The binder covered a patch of helices and loops on the fructose-specific IIABC component of a Bacillota PTS system, possibly a single domain of that protein. The patch mixed exposed hydrophobic side chains with backbone groups and charges of both signs.

Target sequence: MDIINDKLIKLNLKVNTQLEAIEELTKLLYNTNRITSEDVFIKGVLDREKAITTGFGNGIAIPHCKSECVLNPSIAIGKSINPLEWNALDDKPVNFIILLAVPKKDSGTMHLRLLSRLSEKLMDDEFRTALKNANTSNEILVLLNNINILNKH

The starting binder was a 93-residue helical miniprotein: DEEKLEEKVDQFALLLNVIVALADDEDDEEVEEIVEELEEVFVKRFNLSPEEEEFLKSLVKRFLRQVRRGKDVNRKALVKEFVKEFRKFLEKQ

Co-folded model of the target and the binder:
């Protein structure tokens, strides 16, 4: 099972809040059978957010949750038409969201490796710009295949 | 040079935020290994001198320790404090 596909990407989110963005992306995970419960997953993401914002800067957030309701490691990606308040570390709004879903059972340190590899690439200005400027799901998939193929294996 | 300093500071802030996200996991050894990998990426990206690299690693080690012991609502402020310390070091170079 792939970690991301075109059904897990929505580049025209019409949302106004962090919660709404998380809800919309969680719906993609649920509708593709990656999680067993939207409510359980959303609560887990919000509980994680309480520790510190996942708004890492430059308009990008990486909300994530390791949960028993996650069946397979998955990434859902959204680009919001509206800037969203995320209490980000650089005090700027977020419009690009990378939601990570990681199984709790038998996943080991998978979430750490996924987050690490994403963060490594996000330090690259050209990658960040290409990601934020993508207009199609295929552009996102191509950019992430350089990472996701390696991360899957 | 001031643009490069600001970029280093901004990316250091990103590094620390990622470390906070990692620090909630109970696998301390794996977290430390990943933190070292991220440090190496940072060092190579900005071509840090040996002195800069040593300071970065010392600062990150101290940060990770504090995040794991003093937690919750103060973590954003802690990140900002360590970013200021890194900026101050870079300004002396």

All structures and binding effects described here came from computation rather than experiment. Each step made a few swaps in the template, the best binder so far, and was judged against it. At the start, binder helix 1 lay across target F56, S119 and M123, helix 2 ran along target L112, R113 and E120, and helix 4 met the target loop from N87 to D91.

The first step combined N17D and L22S in helix 1 with K80M in helix 4, and was predicted to impair binding. Binder N17 had rested against target F56 and L89, L22 had covered target L112, and K80 had formed a salt bridge with target D91. The variant could not be placed reliably on the target, so its contacts were unknown. A charge beside hydrophobic residues, a smaller side chain and a missing ion pair were all plausible costs.

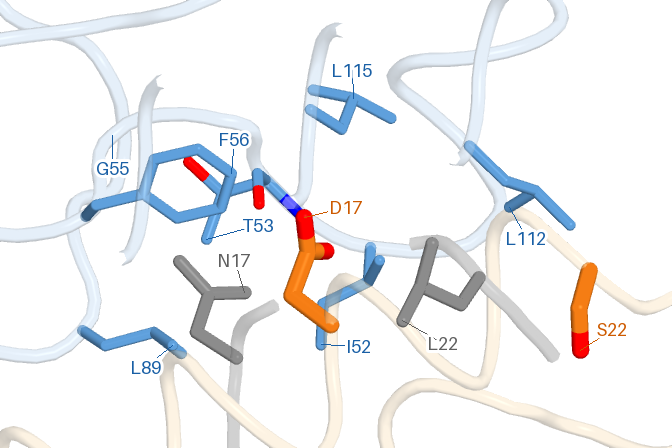
N17D and L22S near target F56, L89, L112 and L115, with old side chains in gray, new ones in orange and target residues in blue. Dashes in these pictures mark polar contacts in a single prediction; the description keeps to bonds found in a majority of the models.

A21W, D28V and K76R together were predicted to be beneficial. In helix 1, A21 had hardly reached the target, whereas W21 lay against target R48, T54, F56, I62, H64 and L115 and hydrogen bonded to the T53 backbone. A large ring with a hydrogen bond donor suited this partly hydrophobic pocket and probably supplied much of the gain. R76, in helix 4, preserved the lysine's bonds to the backbone of target N87 and A88 and its salt bridge with D91. Position 28 had no lasting contact in either form. This variant became the template.

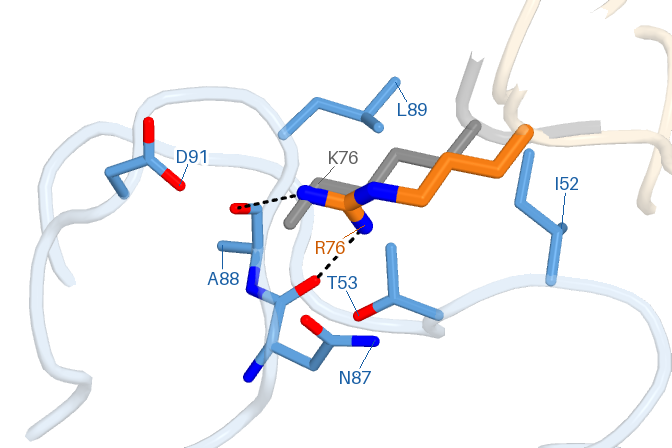
K76R beside target N87, A88, L89 and D91.

Next came E30Y, E37Y and R76F, which were computed to be strongly unfavorable. In helix 2, both glutamates had paired with target R113. Y30 still touched that arginine and Y37 hydrogen bonded to target E120, but neither carried a charge. F76 leaned on target T53 and L89 without the arginine's backbone bonds or its bridge to D91. Stripping ion pairs from two regions at once likely outweighed the added aromatic contact.

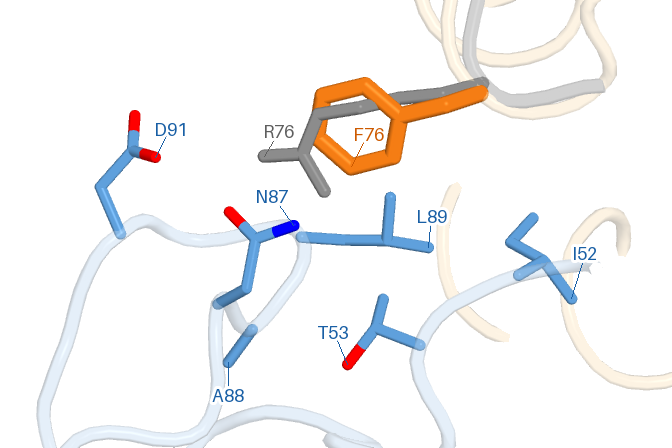
R76F among target T53, N87, A88, L89 and D91.

A variant carrying N17R, D27E and V41G ranked lower than the template. Binder residue 17 moved its hydrogen bond from the backbone of target T53 to that of F56, and E27, in the loop after helix 1, reached target T109. G41, however, lost the valine's contact with target E120. Glycine also tends to destabilize helices, so it was a reasonable suspect, although it was not tested alone.

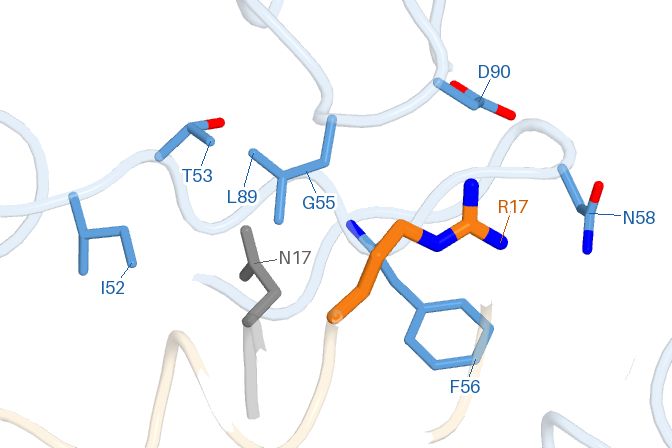
N17R near target T53, F56 and L89.

The pair L14M and V18T, both in helix 1, was predicted to improve binding. The longer, flexible M14 kept the leucine's contact with target F56 and extended to M123. T18 gave up the valine's contact with F56 but hydrogen bonded to target S119, matching one hydroxyl with another at little change in size. Binder D10 and Q11 also gained hydrogen bonds, to target N58 and the M123 backbone respectively. Either swap could have been responsible, and both entered the template.

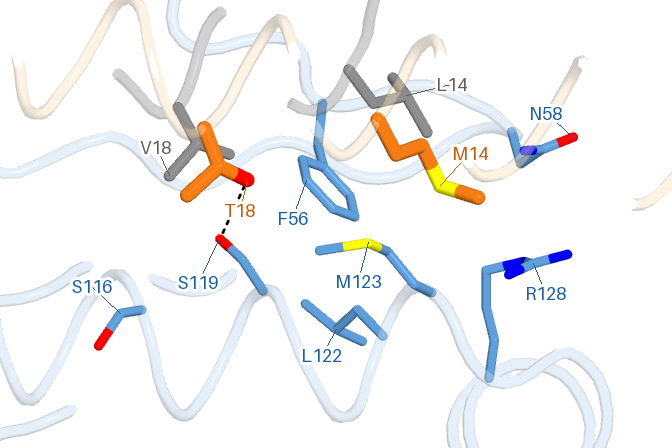
L14M and V18T near target F56, S119 and M123.

Adding E7K, A13Q and V79I was predicted to boost binding. Early in helix 1, E7 had sat close to the like charge of target D125, and lysine turned that repulsion into a salt bridge. Q13 reached target L89, which alanine had not, while I79 in helix 4 maintained contact with the same leucine. Binder K80 also gained a bond to the L89 backbone. The charge reversal offered the simplest explanation, though all three swaps were carried forward together.

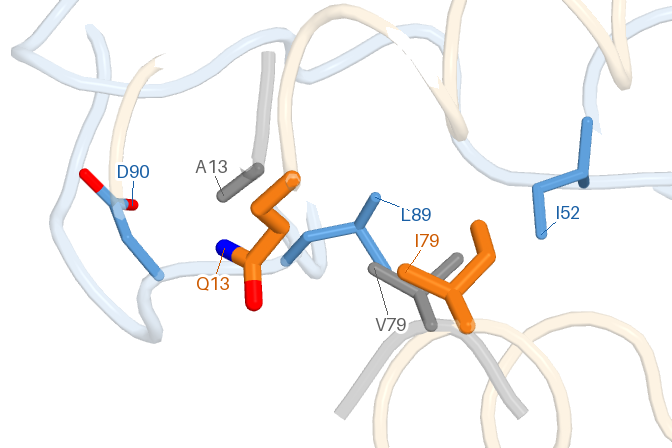
V79I and A13Q near target I52, L89 and D90.

The step with L22I and K80Y was predicted to be neutral. Isoleucine covered target L112 and L115 as leucine had. Y80 retained the hydrogen bond to the backbone of target L89 and added contact with that residue. With the main interactions preserved and no advantage evident, the template was retained.

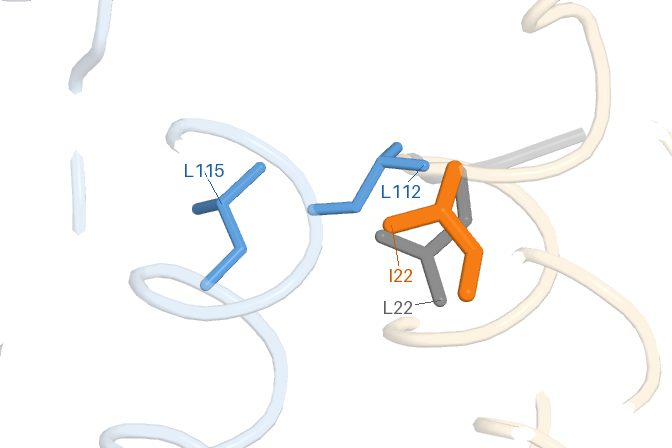
L22I beside target L112 and L115.

Q13E with W21M was predicted to be deleterious. E13 no longer held against target L89, perhaps because the acidic D90 and D91 were nearby. M21 still touched target F56 and L115 but lost the rest of the pocket and the bond to the T53 backbone. Methionine has neither the breadth of an indole ring nor its NH group, and this seemed the larger loss.

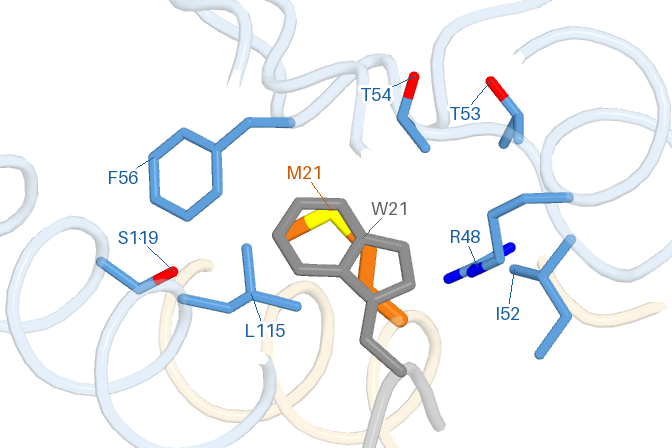
W21M among target R48, T53, T54, F56 and L115.

With Q11L, N17L and L22I, the design ranked about level with the template. L11 stayed against target M123 but could not hydrogen bond to its backbone. L17 added target I52 and F56 to the existing contact with L89, and I22 again behaved like leucine. Extra hydrophobic contact may have offset the lost polar bond, and none of the swaps was kept.

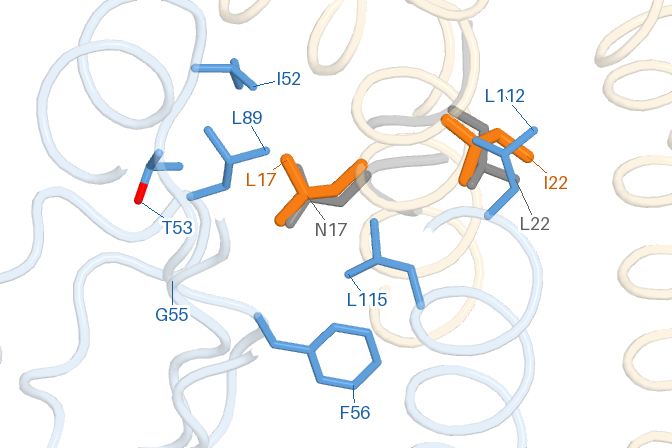
N17L and L22I near target I52, F56, L89, L112 and L115.

Pairing Q11L with Q13M likewise left predicted binding essentially unchanged. L11 again lost the bond to the backbone of target M123, though binder R45 now supplied one. M13 touched target D90 as well as L89. Both positions appeared to tolerate a nonpolar side chain without profiting from it.

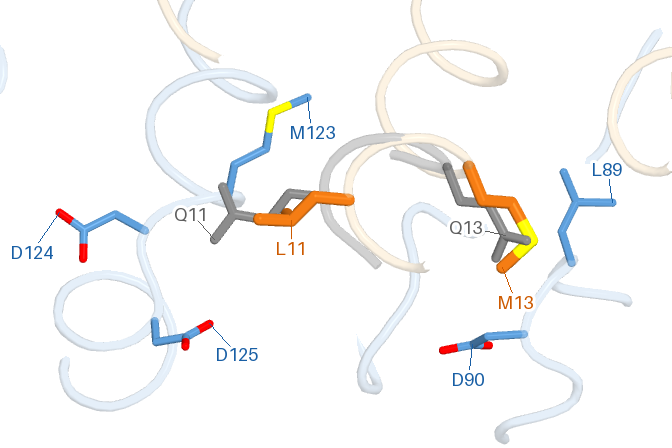
Q13M and Q11L near target L89, D90 and M123.

Q13M and E37K were computed to be neither favorable nor unfavorable. Binder position 37 lay between opposite target charges, so reversing its sign replaced a salt bridge to R113 with one to E120. The binder also settled in a different position, in which M13 and Q11 lost their target contacts and K8 paired with target D125. Finding new ionic partners may have cushioned the change.

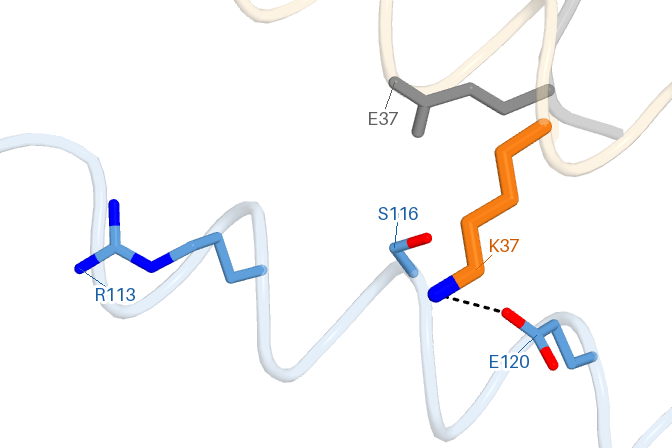
E37K near target R113, S116 and E120.

The combination of M14F and R76S was predicted to diminish binding sharply. F14 kept target F56 and reached G57, but let go of M123. The short S76 only grazed the target, forfeiting the bonds to the N87 and A88 backbone and the bridge to D91. Binder W21 also lost its bond to target T53. This was another large drop that accompanied removal of R76, suggesting that the arginine anchored helix 4.

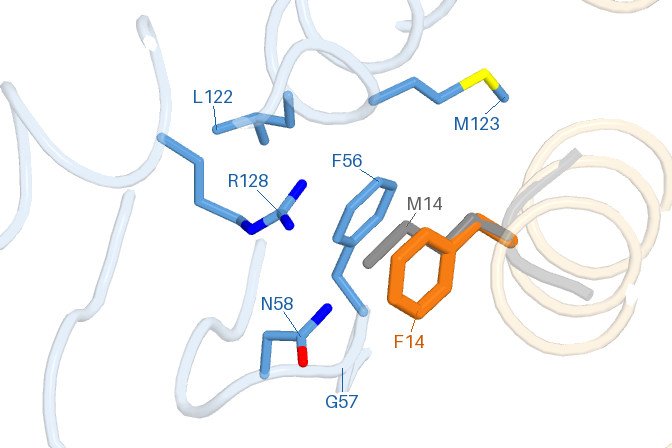
M14F near target F56, G57 and M123.

L15M and L22Y, in helix 1, ranked lower. Residue 15 remained at the fringe of target M123, and Y22 touched target L112 and L115 just as leucine had, so the direct contacts did not explain the result. Elsewhere, binder T18 lost its bond to target S119 and binder E33 its bridge to target R113. The bulkier ring may have nudged these neighbors out of place.

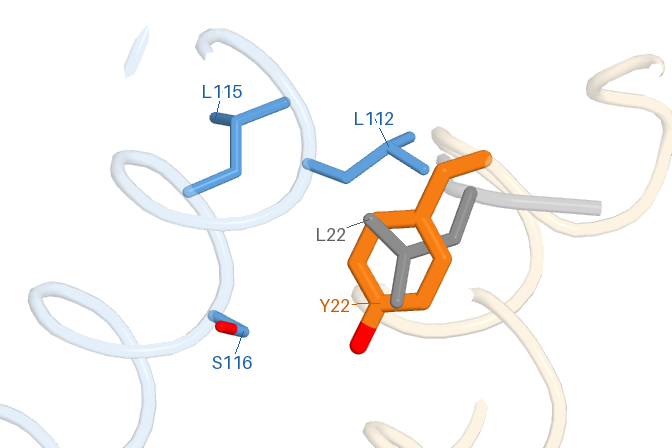
L22Y beside target L112, L115 and S116.

Introducing K7F, L15F and I34M was predicted to impair binding. F7 surrendered the salt bridge with target D125 and scarcely met that residue. F15 gained contact with target M123 while binder M14 lost it, and M34 in helix 2 touched target L112 and R113 as isoleucine had. The E33 bridge to target R113 also disappeared. The missing ion pairs were a likely cause, consistent with the earlier gain that accompanied E7K.

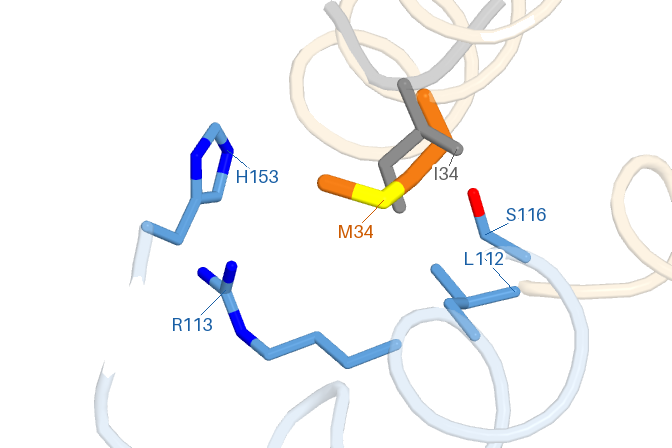
I34M near target L112, R113 and S116.

For K7F, L15I and R76Q, the computed effect was strongly unfavorable. F7 lay against target D125 with no charge to complement it, and I15 made contact with target M123. Q76 hydrogen bonded to target N87 and touched I52 and L89, but lost the bond to the A88 backbone and the bridge to D91. Because K7F had also appeared in the milder preceding loss, the comparison suggested that a neutral hydrogen bond donor could not replace arginine at 76.

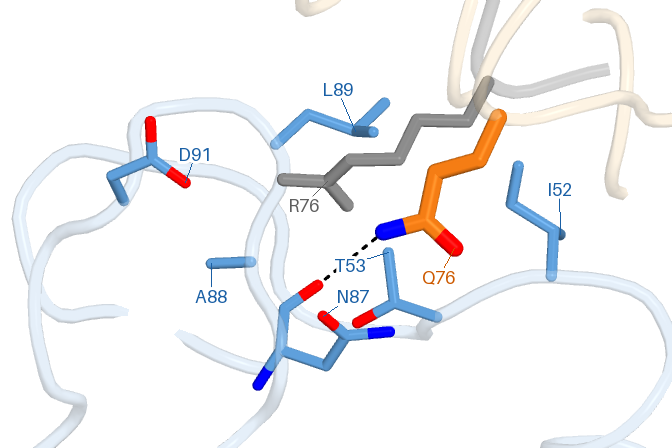
R76Q among target I52, N87, A88, L89 and D91.

The swaps Q11I, Q13K and R45K were predicted to be neutral. I11 kept contact with target M123 without the backbone bond, and K13 rested on target L89 as glutamine had. In helix 2, K45 bonded to the backbone of target M123, where the arginine had bonded to that of E120. These looked like roughly even exchanges, and the template stood.

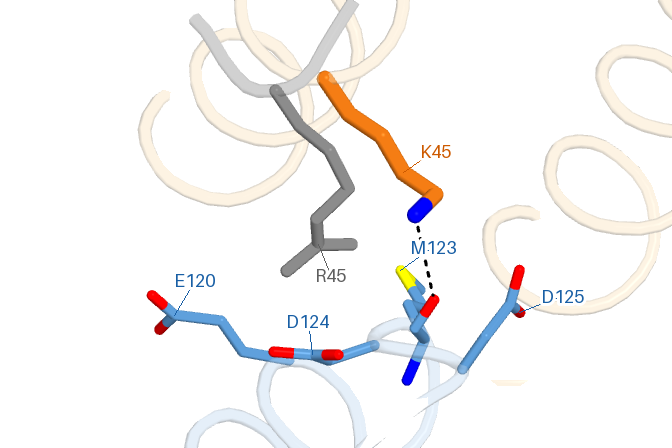
R45K near target E120, M123, D124 and D125.

T18W, I34D and R76S were predicted to be highly deleterious. W18 spread over target F56, L115 and S119 but lacked the threonine's hydrogen bond. D34 put a charge against the hydrophobic target L112 and lost contact with R113, while S76 made no stable contact at all. The binder moved on the target, and W21 lost its bond to the target T53 backbone. Crowding at 18, a misplaced charge at 34 and the missing arginine could each have contributed.

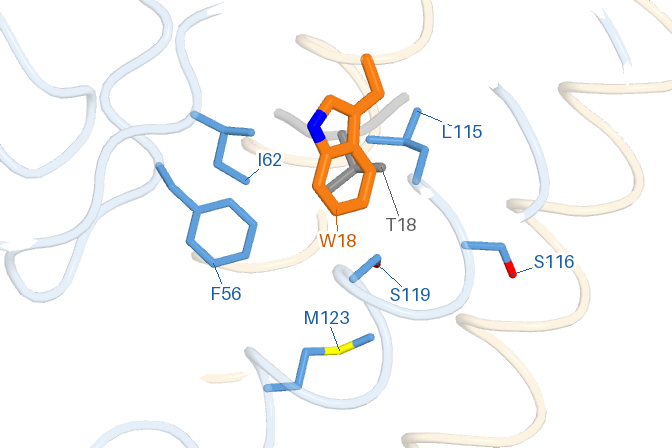
T18W near target F56, L115 and S119.

The best design overall was the template established in the sixth step, carrying E7K, A13Q, L14M, V18T, A21W, D28V, K76R and V79I. It ranked far higher than the starting binder, and its interface was predicted with confidence.

Final sequence: DEEKLEKKVDQFQMLLNTIVWLADDEDVEEVEEIVEELEEVFVKRFNLSPEEEEFLKSLVKRFLRQVRRGKDVNRRALIKEFVKEFRKFLEKQ

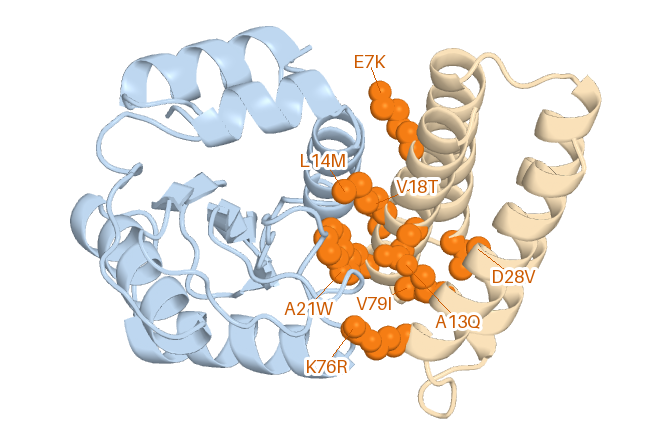
The final complex, with the target in pale blue, the binder in pale orange and side chains that differ from the start as orange spheres.

Against this target, the predictions favored two main anchors. One was tryptophan at binder position 21, filling the pocket around target F56, I62, H64 and L115 and bonding to the T53 backbone. The other was a long, positive side chain at 76, arginine in the best design, engaging the backbone of target N87 and A88 and the charge of D91. Every step that replaced R76 ranked far lower, although each included other swaps.

Around these anchors, the favored binder had lysine at 7 opposite target D125, methionine at 14 spanning target F56 and M123, and threonine at 18 bonding to target S119. Medium aliphatic side chains at 22 and 34 covered target L112, and glutamates at 30 and 33 faced target R113. Positions 11, 13, 45 and 80 tolerated some variation, and 37 accepted either charge. The predictions argued against an uncharged residue at 76, a smaller side chain at 21, aromatic residues in place of ion pairs, and extra bulk at 18 or 22. They also gave reason to avoid glycine within helix 2 and acidic side chains against the target's exposed leucines.